# Fitting a nanobody to an ACT domain

An arginine sits on one of the target's helices, flanked by a lysine and an aspartate. These three consecutive charges lie beside a hydrophobic patch built largely from loops, so a binder has two kinds of surface to match. The target is an ACT domain-containing protein from Pseudomonadota, and the binder is a nanobody (VHH).

Target sequence, possibly one domain of the protein: MSDCASFTVARFTVLAEAYPGLLSRVLEPFAKRDLTPDRLRAQREGEYLRVEIGLDAMPVEMLHLVAGNLGQIVGVLRVEAMEGRHIRLAA

Starting nanobody: QVQLQESGGGLVQPGGSLRLSCAASGSTSSINDMGWYRQAPGKQRELVAAISRSGSPDYADSVKGRFTISRDNAKNTVYLQMNSLKPEDTAVYYCTAFALRERKAYWGQGTQVTVSS

Co-folded model of the target and the binder:
Amino acid sequence: MSDCASFTVARFTVLAEAYPGLLSRVLEPFAKRDLTPDRLRAQREGEYLRVEIGLDAMPVEMLHLVAGNLGQIVGVLRVEAMEGRHIRLAA
Amino acid sequence: QVQLQESGGGLVQPGGSLRLSCAASGSTSSINDMGWYRQAPGKQRELVAAISRSGSPDYADSVKGRFTISRDNAKNTVYLQMNSLKPEDTAVYYCTAFALRERKAYWGQGTQVTVSS
């Protein structure tokens, strides 16, 4: 085995309680892995914040790690991670 | 380009310990995360532990509390301390290093860990 890896387009959707510092905490798992989001959208929905993070090239092996990190943030209610070009609608 | 050299694998009895090392050489300034994956016969390759450039670790649930990953950036080396080993830990363990700017992941040749009486 040498130096090949699977890189994929990734989309993360986070539904969380809206509080100061939530967005900073959502971005930390990406910074930790030296991943710069290519797209970021956050929408306040009452007492909740819906955050969508997209990356054009992310190692497929890191999807599980990042989703796990996101799920451990205080106030996060749901994390969805999707690889490939499909856009997932929030449940 | 990066070369990874693993060491420390072998045969050990249940409850025993092993320490894996993985030294990176070559163009190491581009390395982001380093870590360990394992693959047992007939199973998919799975994460064991990962550690960020800044030293922040993550573990698979099956090894939490028993394994410890650490990293020495001056030596470009990652370590996996494996304690309380179980037969289920038997696998080939692969060191990996991710170089995101290059869009490459580097993998070692693997080292066998066998936990058996």

Numbering runs sequentially along each chain, not by an antibody scheme. All structures and changes in binding here are computed, not measured.

Initially, the nanobody's CDR1 and CDR2 loops meet target K32, R33 and D34, while CDR3 covers the patch around target F7, L35 and P59. Each variant is built from and compared with the best design so far, called the parent. Mutations are always in the binder.

## The helical face and the edges of CDR3

What does A50->Y do in CDR2?

Result: The variant ranks far worse than the parent. Binder A50 only grazes target L65, and with tyrosine there the model finds no reliable binding pose. The likely reason is a lack of room for an aromatic ring.

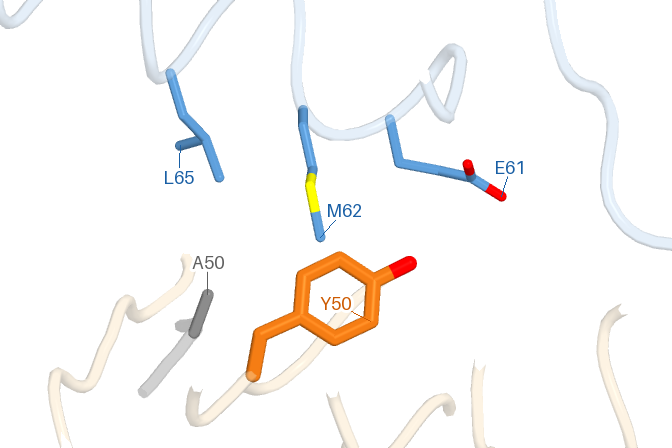
A50->Y near target E61, M62 and L65, with the old side chain gray, the new one orange and target residues blue. The close-ups each come from a single predicted structure, whose polar contacts are dashed; the text goes by what most predictions agree on, which may be fewer bonds.

How does the more conservative pair D33->E/A50->S fare?

Result: It is expected to reduce affinity. In CDR1, binder D33 forms a salt bridge with target R33 and rests against target M62. Glutamate keeps the charge but adds length, while serine puts a hydroxyl near target L65. The variant has no dependable pose, and either mutation could be responsible.

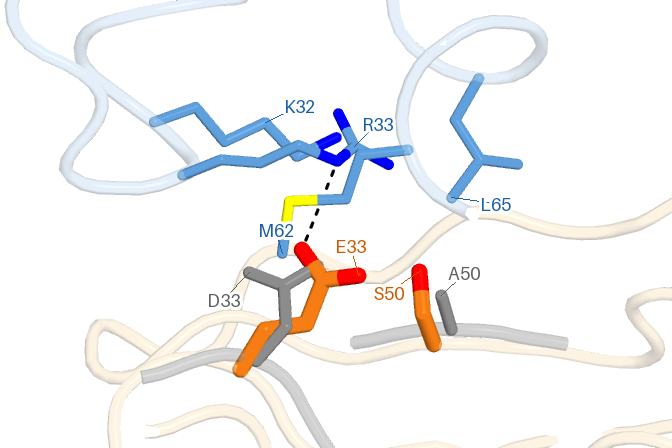
D33->E/A50->S with target K32, R33, M62 and L65.

What happens with S52->L/F98->G/Y106->W?

Result: The predicted effect is strongly negative. In the parent, S52 touches target K32, F98 lies against target P59, E61 and M62, and Y106 makes no consistent contact. Removing the ring from CDR3 plausibly leaves a gap, but the other two side chains grow at the same time, and the new complex is too uncertain to separate these effects.

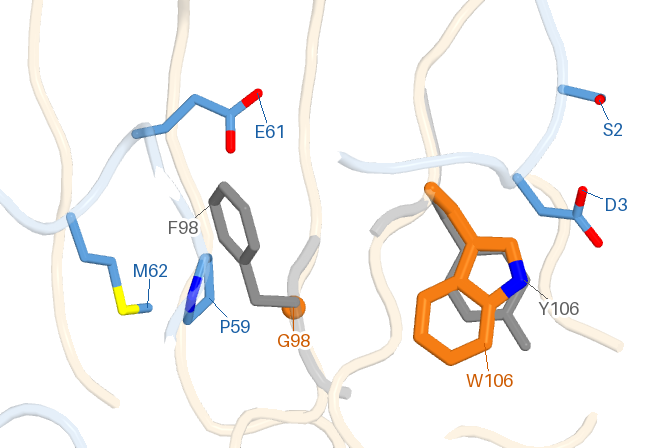
F98->G and Y106->W overlaid on the parent's pose, with target S2, D3, P59, E61 and M62.

Does S56->I/A105->P change the ranking?

Result: This variant scores far below the parent, with no settled pose. Binder S56 hydrogen-bonds to target K32, which an isoleucine side chain cannot do. Binder A105 touches target A5, and proline there would restrict the CDR3 backbone.

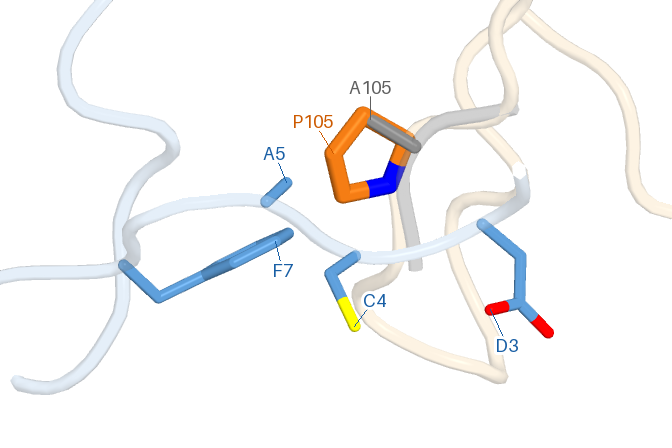
A105->P overlaid on the parent's pose, beside target D3, C4, A5 and F7.

What about the same proline in K104->S/A105->P?

Result: A large loss of affinity is predicted, and the binding geometry is again unresolved. Binder K104 only brushes target D3 and F7, so it has little direct contact to lose. Suspicion falls on the proline shared with the previous variant, although it is not tested alone.

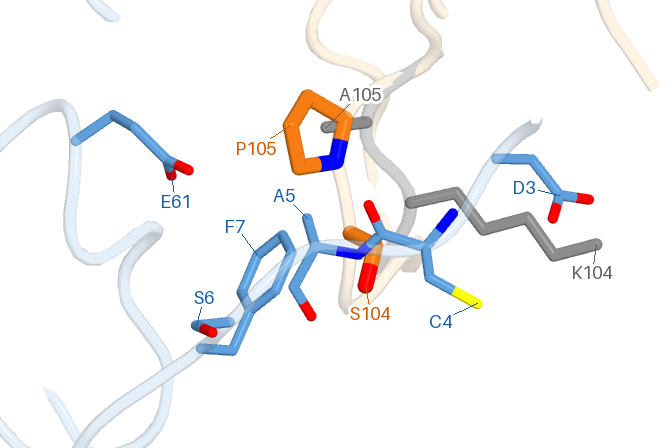
K104->S/A105->P overlaid on the parent's pose, with target D3 through F7 and E61.

## The charged cluster and the hydrophobic patch

What is the effect of R53->L/D58->R/L100->F?

Result: The variant ranks far worse and cannot be placed reliably. In the parent, R53 pairs with target D34, and D58 forms salt bridges with target K32 and R33. The mutations remove the first pairing and point a positive charge at two others, a plausible source of repulsion. Any effect of phenylalanine at binder position 100 is masked.

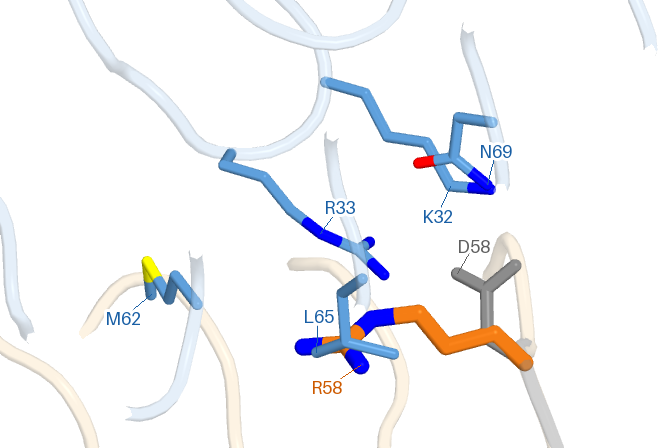
D58->R overlaid on the parent's pose, among target K32, R33, M62, L65 and N69.

How does D58->M/L100->A compare with the parent?

Result: It is expected to reduce affinity sharply. Methionine cannot replace the salt bridges of binder D58, which also hydrogen-bonds to target N69. Alanine removes most of the side chain that binder L100 lays against target F7, D34, L35 and P59. No trustworthy pose emerges, perhaps because both halves of the interface suffer.

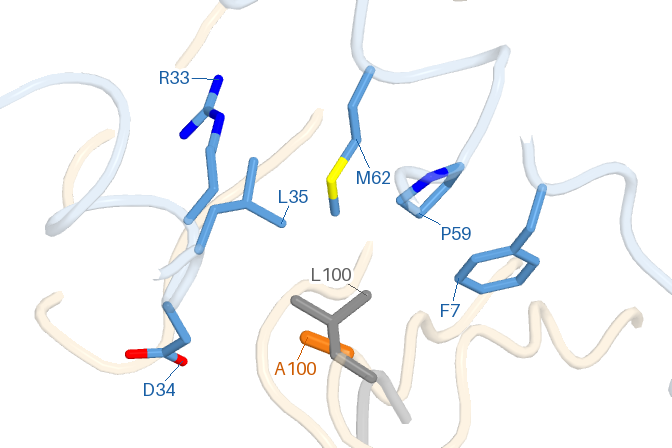
L100->A overlaid on the parent's pose, near target F7, D34, L35 and P59.

What does F98->L/R103->P do within CDR3?

Result: The predicted effect is large and negative, leaving no clear pose. Leucine offers less surface than binder F98, and proline replaces an arginine that lies along target F7 and A57. Lost packing and a distorted loop are both reasonable explanations.

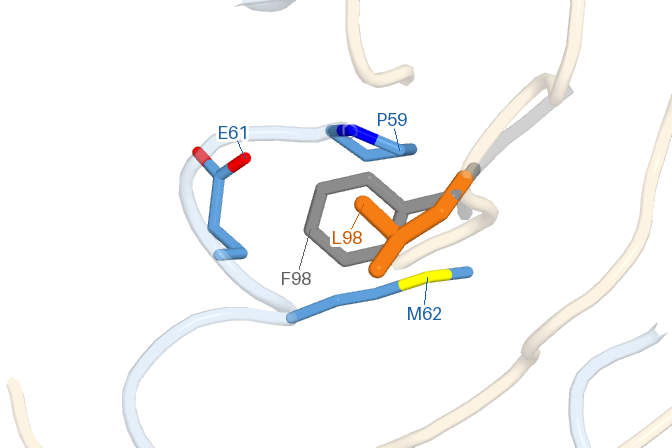
F98->L beside target P59, E61 and M62.

Where does D33->L/F98->W/L100->F land?

Result: It ranks better and replaces the starting design as the parent. Binder L33 gives up the salt bridge but touches target R33 and M62. Binder W98 contacts target A5, F7 and P59, while F100 keeps the partners that leucine had.

Nearby, binder Y37 gains a hydrogen bond to target E61. Binder S52 shifts its packing to target R33 and bonds to the backbone of target K32, as that lysine loses its polar links to binder S56 and D58. Added hydrophobic packing may outweigh the lost charge pairs, but no single mutation can take the credit.

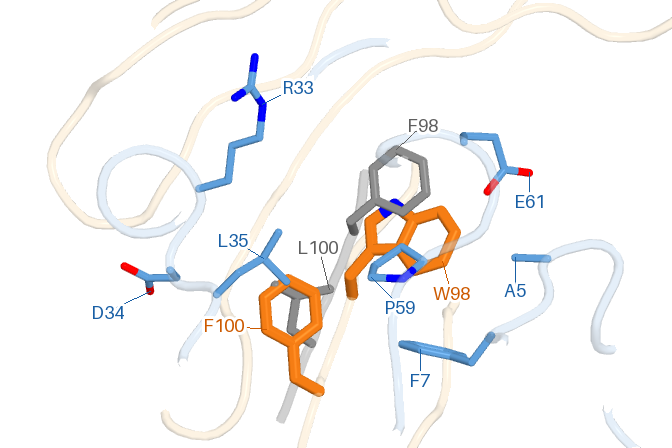
F98->W and L100->F among target A5, F7, R33, D34, L35, P59 and E61.

What follows from W98->F/F100->Q?

Result: The pair is expected to enhance affinity, and both mutations carry forward. The restored binder F98 now nestles among target F7, L35, A57, M58 and P59, a more hydrophobic setting than it had at the start. Binder Q100 touches target L35 and hydrogen-bonds to the backbone of target T36 and A57, while binder N32 gains a bond to the backbone of target D34.

This suggests a division of labor, with the ring filling the patch and the amide satisfying backbone groups at its edge.

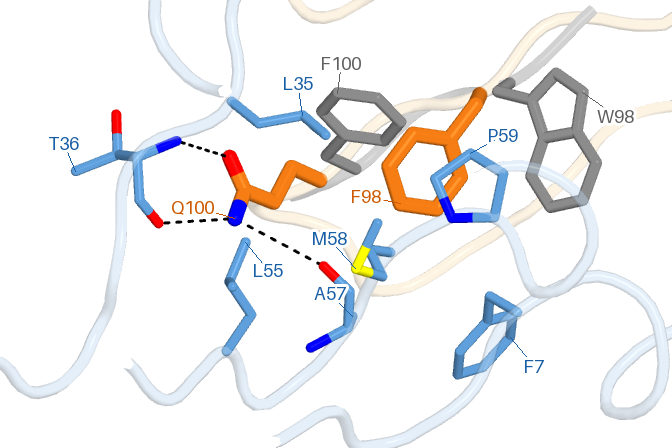
W98->F/F100->Q with target F7, L35, T36, L55, A57, M58 and P59.

## Around the target backbone from K32 to T36

What does S52->Q do on its own?

Result: It scores far below the parent. Binder S52 sits against target R33 and hydrogen-bonds to the backbone of target K32. Glutamine can also form hydrogen bonds, yet it yields no convincing pose, so it is probably too long for this close approach.

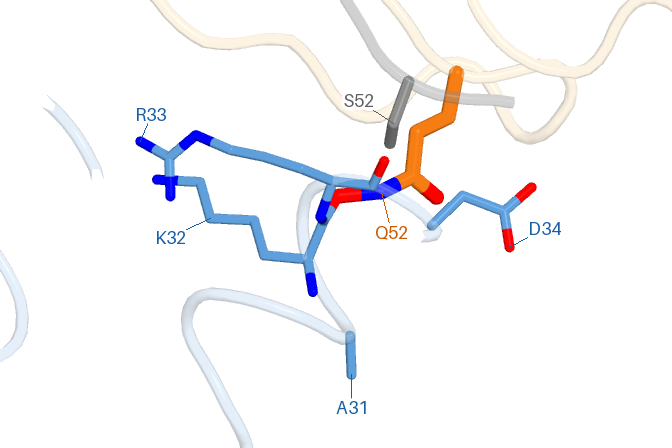
S52->Q next to target A31, K32, R33 and D34.

Does A99->I, in CDR3, make a difference?

Result: The predicted effect is positive, and this variant becomes the parent. Neither alanine nor isoleucine touches the target consistently. Binder R53 gains packing against target D34, while binder Q100 loses its bond to the backbone of target A57. These contacts do not explain the gain, though a branched side chain might steady the loop.

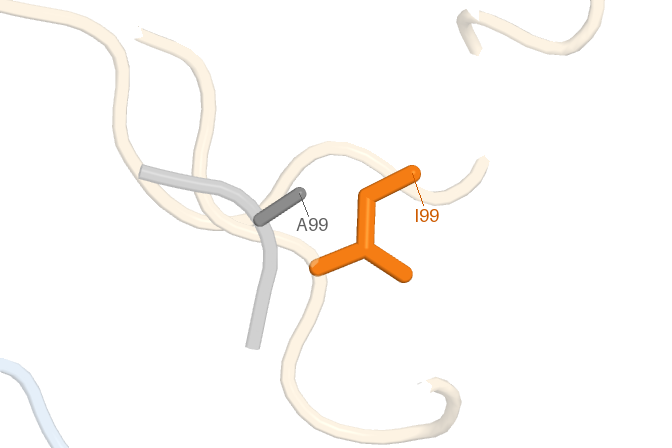
A99->I, with no target residue close enough to draw.

How does L33->E/S56->R fare?

Result: It ranks far worse, with no well-defined complex. Binder L33 lies against target R33, P59 and M62, and binder S56 touches target K32. Glutamate could in principle pair with the target arginine, but it also brings charge to a partly nonpolar spot, and the new binder arginine may repel the target lysine.

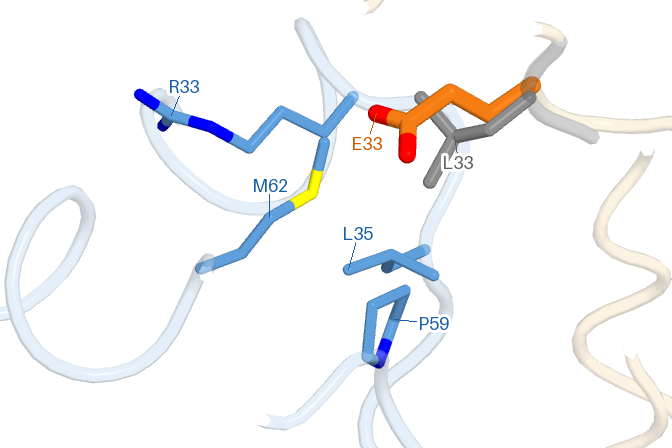
L33->E overlaid on the parent's pose, with target R33, L35, P59 and M62.

What if Q100->L restores the starting residue?

Result: Predicted affinity falls steeply. Leucine touches target L35 and P59 but cannot make the hydrogen bond to the backbone of target T36. Binder N32 also loses its bond to the backbone of target D34, and binder L33 comes away from target P59 and M62. In this parent, glutamine seems to help hold CDR1 in position too.

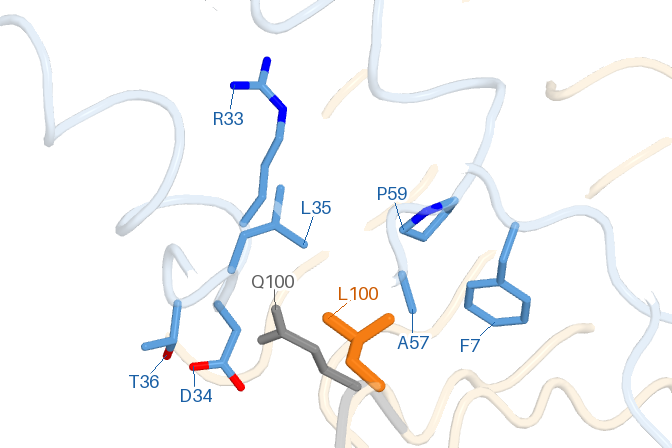
Q100->L among target F7, R33, D34, L35, T36, A57 and P59.

## The patch around target F7 and P59

What comes of S52->N/F98->Y?

Result: The variant scores far below the parent, and its pose is uncertain. Asparagine enlarges the binder side chain next to the backbone of target K32, while tyrosine adds a hydroxyl to a ring surrounded by nonpolar target residues. Crowding, a buried polar group or both could be the cause.

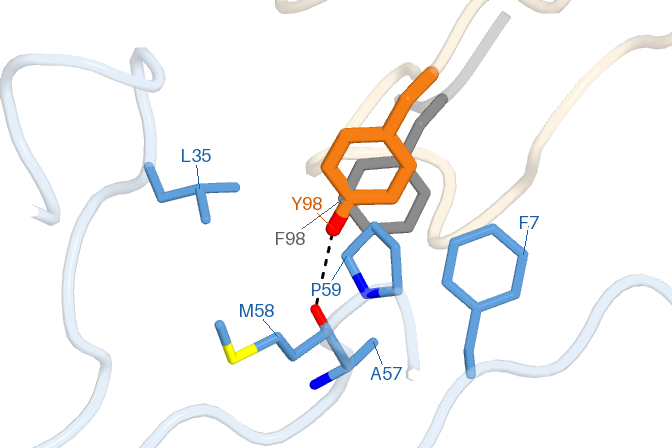
F98->Y with target F7, L35, A57, M58 and P59.

How does F98->V/R103->K rank?

Result: It ranks far worse. Of the ring's partners, valine keeps only target F7. Lysine still touches target A57 but lacks the salt bridge that binder R103 makes with target D56, so preserving a charge need not preserve its pairing. Binder A105 picks up target F7, while binder L33 loses target P59 and M62, suggesting a looser fit overall.

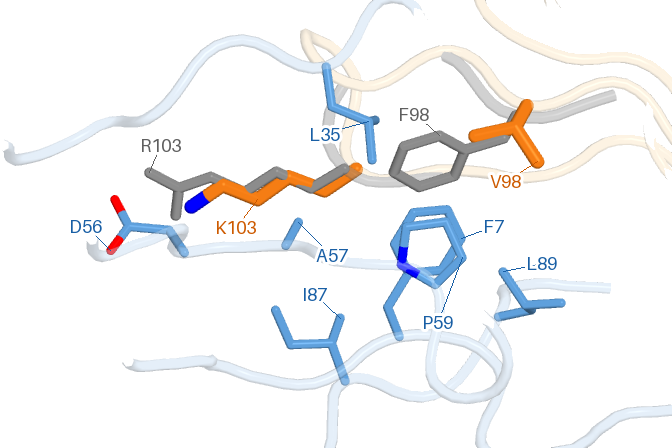
F98->V/R103->K near target F7, L35, D56, A57 and P59.

## What this target wants from a binder

The best design overall carries D33->L/A99->I/L100->Q. It ranks far better than the starting nanobody, and its interface is predicted with confidence.

Final sequence: QVQLQESGGGLVQPGGSLRLSCAASGSTSSINLMGWYRQAPGKQRELVAAISRSGSPDYADSVKGRFTISRDNAKNTVYLQMNSLKPEDTAVYYCTAFIQRERKAYWGQGTQVTVSS

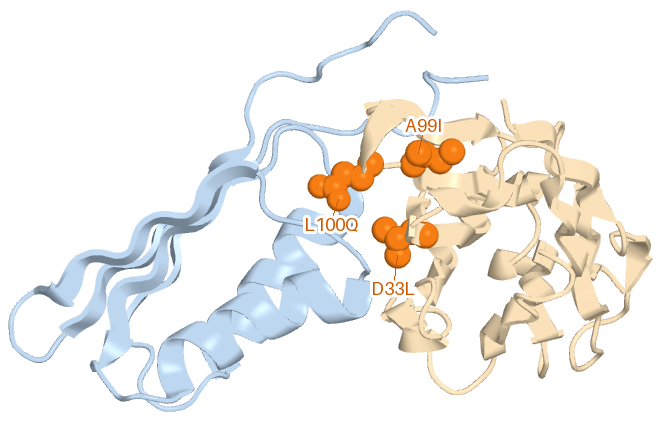
The whole final complex, with the target pale blue, the binder pale orange and side chains that differ from the start as orange spheres.

The predictions favor phenylalanine at binder position 98, seated among target F7, L35, A57, M58 and P59, with glutamine at 100 reaching the backbone of target T36. Between them, isoleucine at 99 is preferred to alanine, apparently for indirect reasons. Leucine at binder position 33 extends the packing to target R33 and M62, although its contribution is never isolated.

Around that core, the favored design matches charges: binder R53 with target D34, binder D58 with target R33, and binder R103 with target D56. Hydrogen bonds link binder N32 to target D34, binder Y37 to target E61, and binder S52 to the backbone of target K32.

Single mutations argue against a bulky ring at binder position 50, a long side chain at 52 and a return to leucine at 100. Combined mutations give weaker grounds for avoiding glutamate at 33, loss of the acid at 58, smaller or more polar residues at 98, and proline at 103 or 105. Overall, the predictions favor a well-fitted hydrophobic center, small side chains where CDR2 comes close, and polar groups placed to meet the target's backbone.